User: The target is an EAL domain-containing protein from Pseudomonas.

Target sequence: MTSRAIKFHYAAFTPQLDISYRPIIDRRHDRLTGALALPRWSLDGMIVKPATLSAAESTEAVLRQIAEDYSGYLWACTNFSIRLELSPQTLLNQHFPEMVDSLLARYGIPAPAITFGLSSSSSRRQPVGASRINAPPLSIAALARRYFSIANEAQTVPR

Starting minibinder sequence: PKIEIEKEKIGDKIVSTAIDEETGLPVLVFRSRYPFEVEQTEDGNLLIQYAFSNGVIKVFVNLN

Predicted complex (target, then binder):
Amino acid sequence: MTSRAIKFHYAAFTPQLDISYRPIIDRRHDRLTGALALPRWSLDGMIVKPATLSAAESTEAVLRQIAEDYSGYLWACTNFSIRLELSPQTLLNQHFPEMVDSLLARYGIPAPAITFGLSSSSSRRQPVGASRINAPPLSIAALARRYFSIANEAQTVPR
Amino acid sequence: PKIEIEKEKIGDKIVSTAIDEETGLPVLVFRSRYPFEVEQTEDGNLLIQYAFSNGVIKVFVNLN
Repeated sequence: MTSRAIKFHYAAFTPQLDISYRPIIDRRHDRLTGALALPRWSLDGMIVKPATLSAAESTEAVLRQIAEDYSGYLWACTNFSIRLELSPQTLLNQHFPEMVDSLLARYGIPAPAITFGLSSSSSRRQPVGASRINAPPLSIAALARRYFSIANEAQTVPR
Repeated sequence: PKIEIEKEKIGDKIVSTAIDEETGLPVLVFRSRYPFEVEQTEDGNLLIQYAFSNGVIKVFVNLN
């Protein structure tokens, strides 16, 4: 039972982390190339920021959860990467590359399976919307079911 | 928009500065004691790459 991310959350006030995935579709080739990871911290059903965590601790928690999702659903996928946007504070940390390399190794995420990006606070740009039409974020299980099981042509035999 | 990428060593760190040629202002200053490369992609954004034992770590910076 070492797979739970809850090493230790002690108080009812510790926010819960969930990650949704928005598909990234290459419109030129009409195929799925990745998914934007959308971490969400919630407490009592409200979206919150994890006030007790540093940017590094938050990034580690997100990467740990991504690793569980990768190992559970995506380990056999090729030509697919999870995109994780980082705050400028995280990117500008001079220890950032060492931290990421260490976390990827610790949690078994191959470097090609994840790509980082600098987040924009402005919504004027269309970073992912230009490639797909209003696709809602999906749980990892829903993403895998929609794009990998159905795309395999192993037709569900109606029974 | 064209980005000029400069790289220099300052102390034990490599510093790369990406400059918007139209404004003359830096859009990115990136420094690390680890080797990295910065290049402009065909869509005008920036790609930072680190080579580590687990492979190449890629960071995209959206300038648009």

Reply: All structures and changes in binding described here come from prediction, not measurement.

User: What does N54V do to the starting binder?

Reply: Predicted affinity increases, and this becomes the working design. In a binder loop, N54 hydrogen-bonds to the backbone of target I109. Valine instead rests against L104 and A105 on a target helix, while the backbones of binder S53 and V54 bond to target D101. A small nonpolar side chain probably suits this hydrophobic patch.

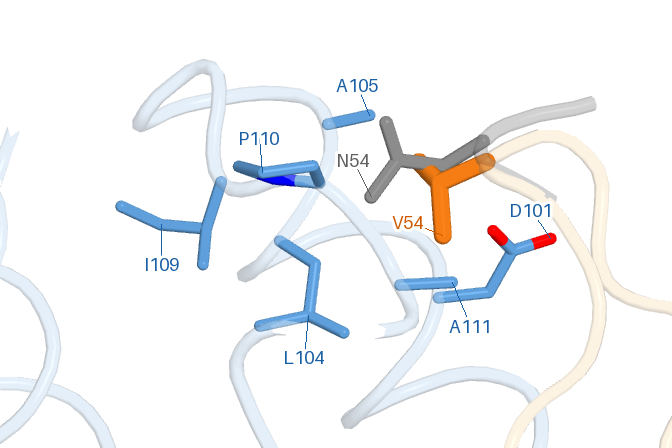
N54V near target D101, L104, A105 and I109, with the old side chain gray, the new one orange and target residues blue. Dashes in these pictures mark polar contacts in a single prediction; the text counts only contacts that most of the models share.

User: What about Y34S, in another loop?

Reply: Computed binding is about unchanged, so Y34 stays. Tyrosine lies against target P97 and E98, whereas serine only grazes P97. The ring apparently brings little net benefit.

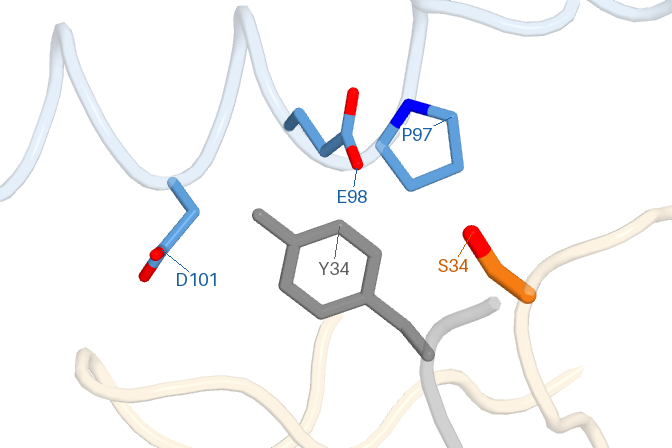
Y34S beside target P97, E98 and D101.

User: And V59K, in the binder's sixth strand?

Reply: It scores far below the working design. V59 contacts target L91 and F116, and the lysine variant cannot be placed reliably. Burying a charge among those nonpolar side chains is probably costly.

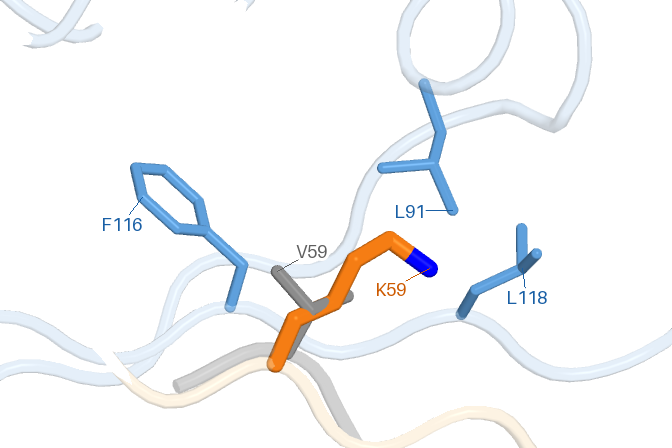
V59K laid onto the earlier design's pose, near target L91, F116 and L118.

User: How does V54Y fare?

Reply: Predicted affinity decreases sharply, so valine remains. It fits against target L104 and A105, while tyrosine yields no dependable bound structure. The ring may be too large for the space beside the helix.

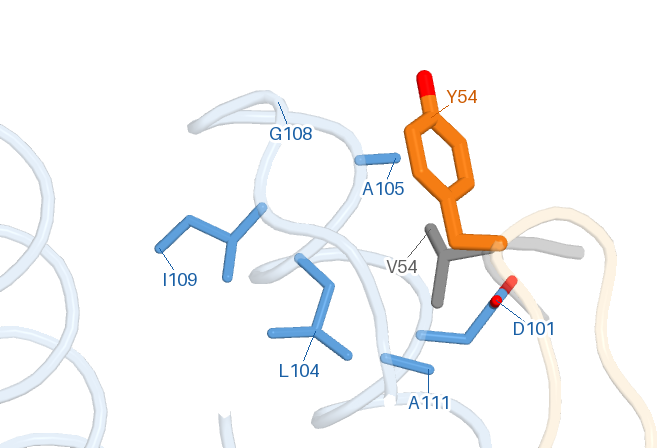
V54Y with target D101, L104, A105 and A111.

User: What happens with V56F, in the sixth strand?

Reply: Computed binding goes down, and the mutation is dropped. V56 only brushes target A111, and the phenylalanine variant's placement is uncertain, so the contacts don't explain the loss.

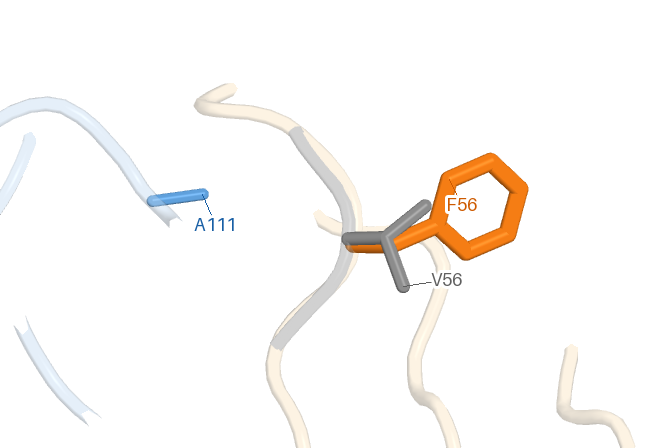
V56F next to target A111.

User: And its neighbor, I57E?

Reply: This is expected to reduce affinity greatly. I57 nestles among target L104, A111 and F116; with glutamate, no trustworthy pose emerges. A carboxylate there would likely shed water without finding a polar partner.

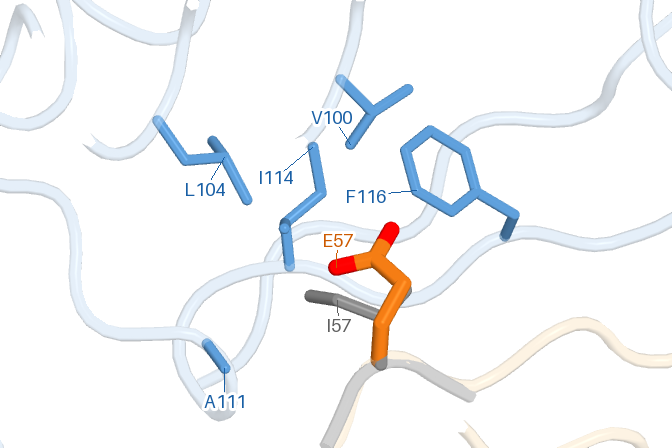
I57E overlaid on the earlier design's pose, among target L104, A111, I114 and F116.

User: What does Y34I do?

Reply: It scores far above the working design and is carried forward with V54. Isoleucine keeps the contacts with target P97 and E98 and adds D101. Binder L28, S32 and F52 also reach target L92, P97 and L104, respectively, though V54 loses its backbone bond to D101. Since serine makes little difference here, the gain probably reflects a compact hydrophobic group fitting the helix, beyond simply removing the ring.

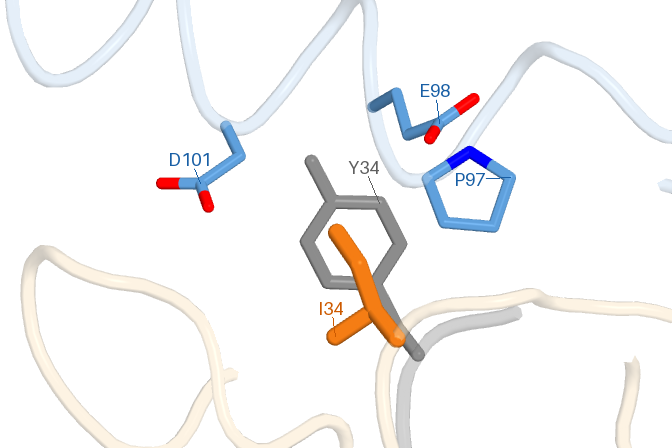
Y34I alongside target P97, E98 and D101.

User: How about F30Y, in the third strand?

Reply: Predicted affinity decreases, so F30 stays. The ring's contact shifts from target L92 to L91, and binder K13, L28 and S32 lose contacts with target Q94, L92 and P97. Accommodating the hydroxyl may displace this side of the binder.

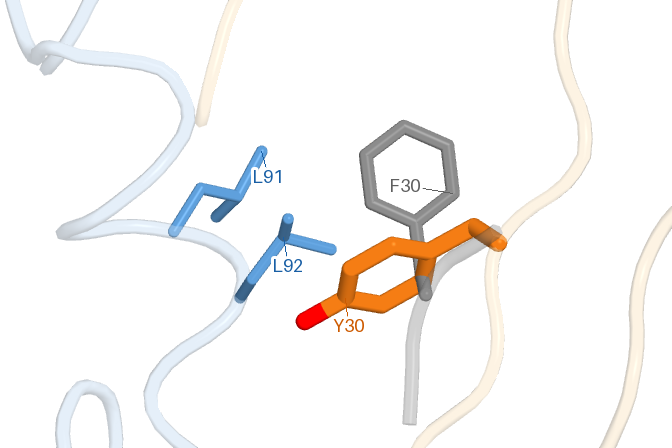
F30Y near target L91 and L92.

User: What if F30Y comes together with F52I?

Reply: Computed binding goes down steeply. Y30 touches target L91 and hydrogen-bonds to its backbone. In the binder loop, F52 spans target P97, V100, D101 and L104, but isoleucine reaches only D101. F30Y alone costs less, suggesting that losing this broad aromatic cover adds to the damage.

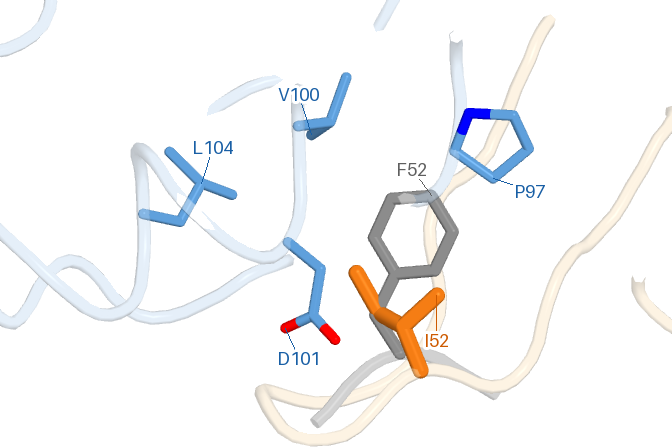
F52I facing target P97, V100, D101 and L104.

User: What comes of I57L?

Reply: It scores about level with the working design, which keeps I57. Of target L104, A111 and F116, leucine retains only F116, while binder V54 gains a contact with target P110 and a backbone bond to A111. These changes may offset each other.

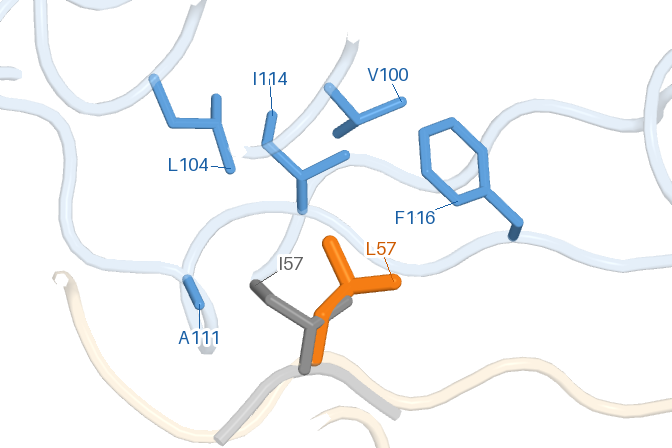
I57L amid target L104, A111, I114 and F116.

User: And a step combining S53G and V54T?

Reply: The pair is expected to reduce affinity substantially. S53 holds target D101 through backbone and side-chain hydrogen bonds, whereas glycine hardly reaches it. Threonine bonds to D101 itself and keeps target L104 and A105, but loses A111. A floppier loop or a hydroxyl beside the nonpolar patch could be responsible; neither mutation is tested alone.

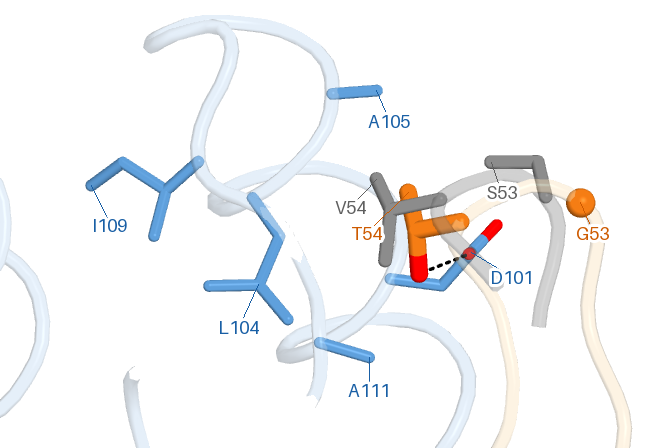
S53G and V54T by target D101, L104, A105 and A111.

User: What about F30L with I57L?

Reply: Predicted affinity increases, and both enter the working design. Position 30 trades target L92 for L91, which binder I48 now also touches. L57 keeps target F116 and exchanges L104 and A111 for I114, while binder V54 gains a backbone bond to A111. I57L alone is neutral, so the benefit plausibly comes from F30L or from the two leucines settling in together.

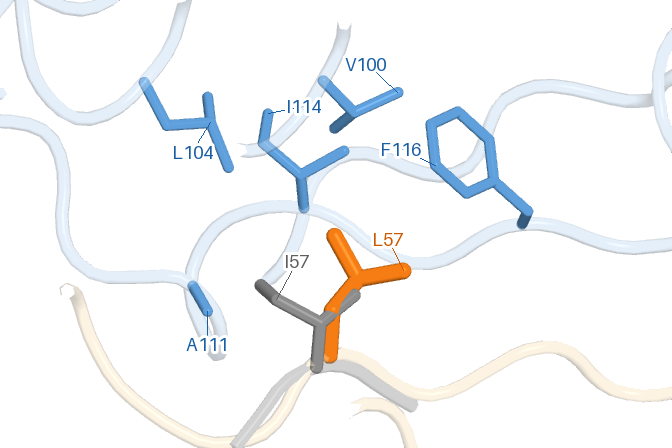
I57L with target V100, I114 and F116.

User: How does Y50Q, in the fifth strand, compare?

Reply: It scores far below the working design. Y50 lies against target P97, and the glutamine variant has no reliable docked arrangement. Aromatic rings often stack well on proline, an interaction a flexible amide probably cannot replace.

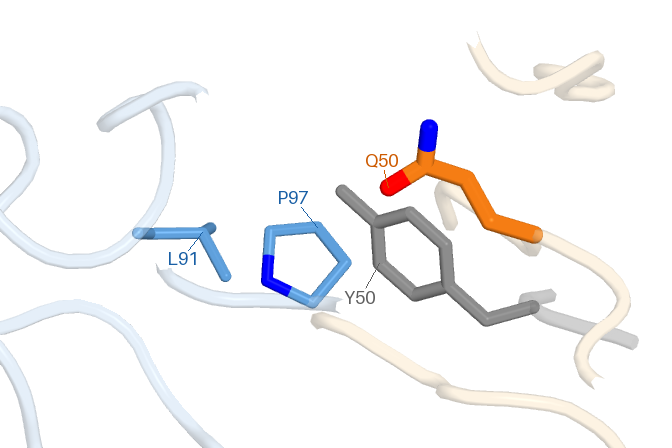
Y50Q near target L91 and P97.

User: What does V59I change?

Reply: Computed binding holds roughly steady, and V59 stays. Isoleucine keeps target L91 and F116 and adds L86, but binder I48 loses L91. The site seems to tolerate an extra carbon, unlike lysine's charge.

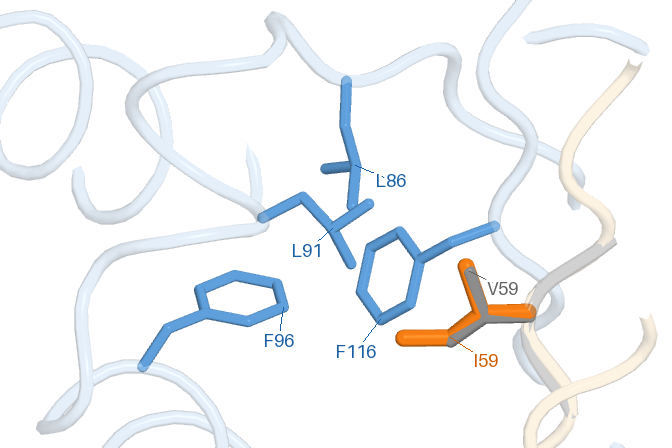
V59I among target L86, L91, F96 and F116.

User: And K13H, in the second strand?

Reply: Predicted affinity is essentially the same, so lysine remains. Both residues hydrogen-bond to target Q94, suggesting that either polar group can serve.

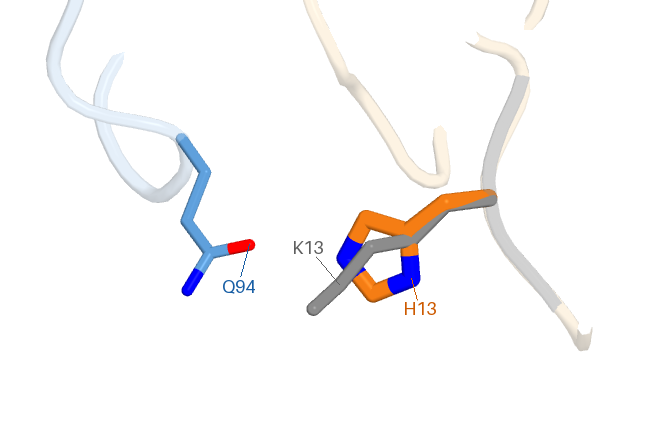
K13H beside target Q94.

User: What about R31T, in the third strand?

Reply: It scores on a par with the working design and is not kept. Arginine skims target Q94 and threonine sits more snugly against it, with no apparent benefit.

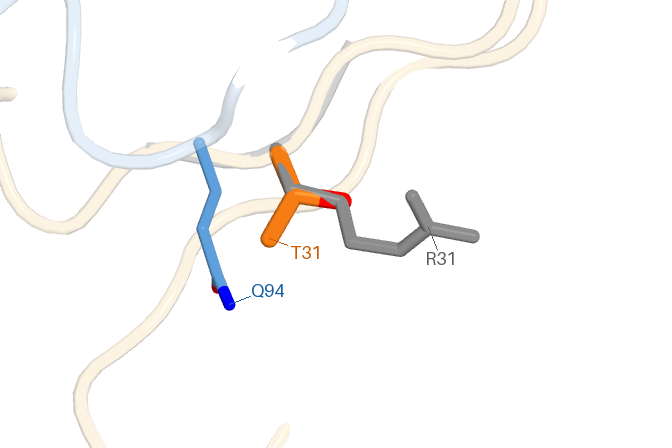
R31T next to target Q94.

User: How does V56L do?

Reply: It is expected to leave affinity much as it is, so V56 stays. Both side chains make only glancing contact with target A111 and P112, which probably leaves little to gain.

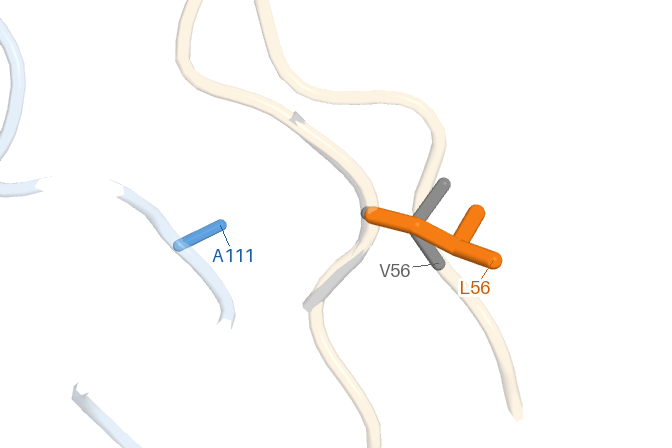
V56L near target A111.

User: Which design comes out best overall?

Reply: The one carrying F30L, Y34I, N54V and I57L, which scores far above the start in predicted binding.

Its sequence is: PKIEIEKEKIGDKIVSTAIDEETGLPVLVLRSRIPFEVEQTEDGNLLIQYAFSVGVLKVFVNLN

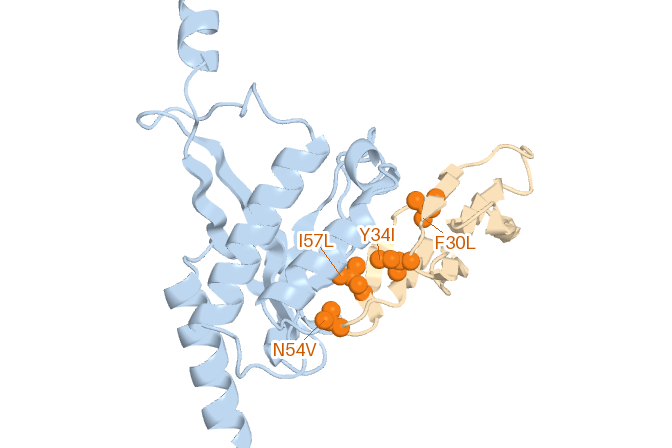
The whole final complex, with the target pale blue, the binder pale orange and side chains that differ from the start as orange spheres.

User: So what does this target want from a binder?

Reply: The predictions favor a paired strand flanked by fitted hydrophobic side chains. Binder K58, F60 and N62 form backbone hydrogen bonds with target F116 and L118. Alongside them, the models prefer leucine or isoleucine at binder position 57 and valine or isoleucine at 59, both against target F116. Leucine at 30, tested together with L57, covers target L91.

Along the target helix from P97 to A105, they favor isoleucine at binder position 34, aromatic rings at 50 and 52, serine at 53 bonding to target D101, and a small nonpolar valine at 54. Binder positions 13 and 31 appear more forgiving.

They disfavor glutamate at 57, lysine at 59, bulky rings at 54 or 56, tyrosine at 30, glutamine at 50, and S53G with V54T. Removing the ring at 52 is probably best avoided too.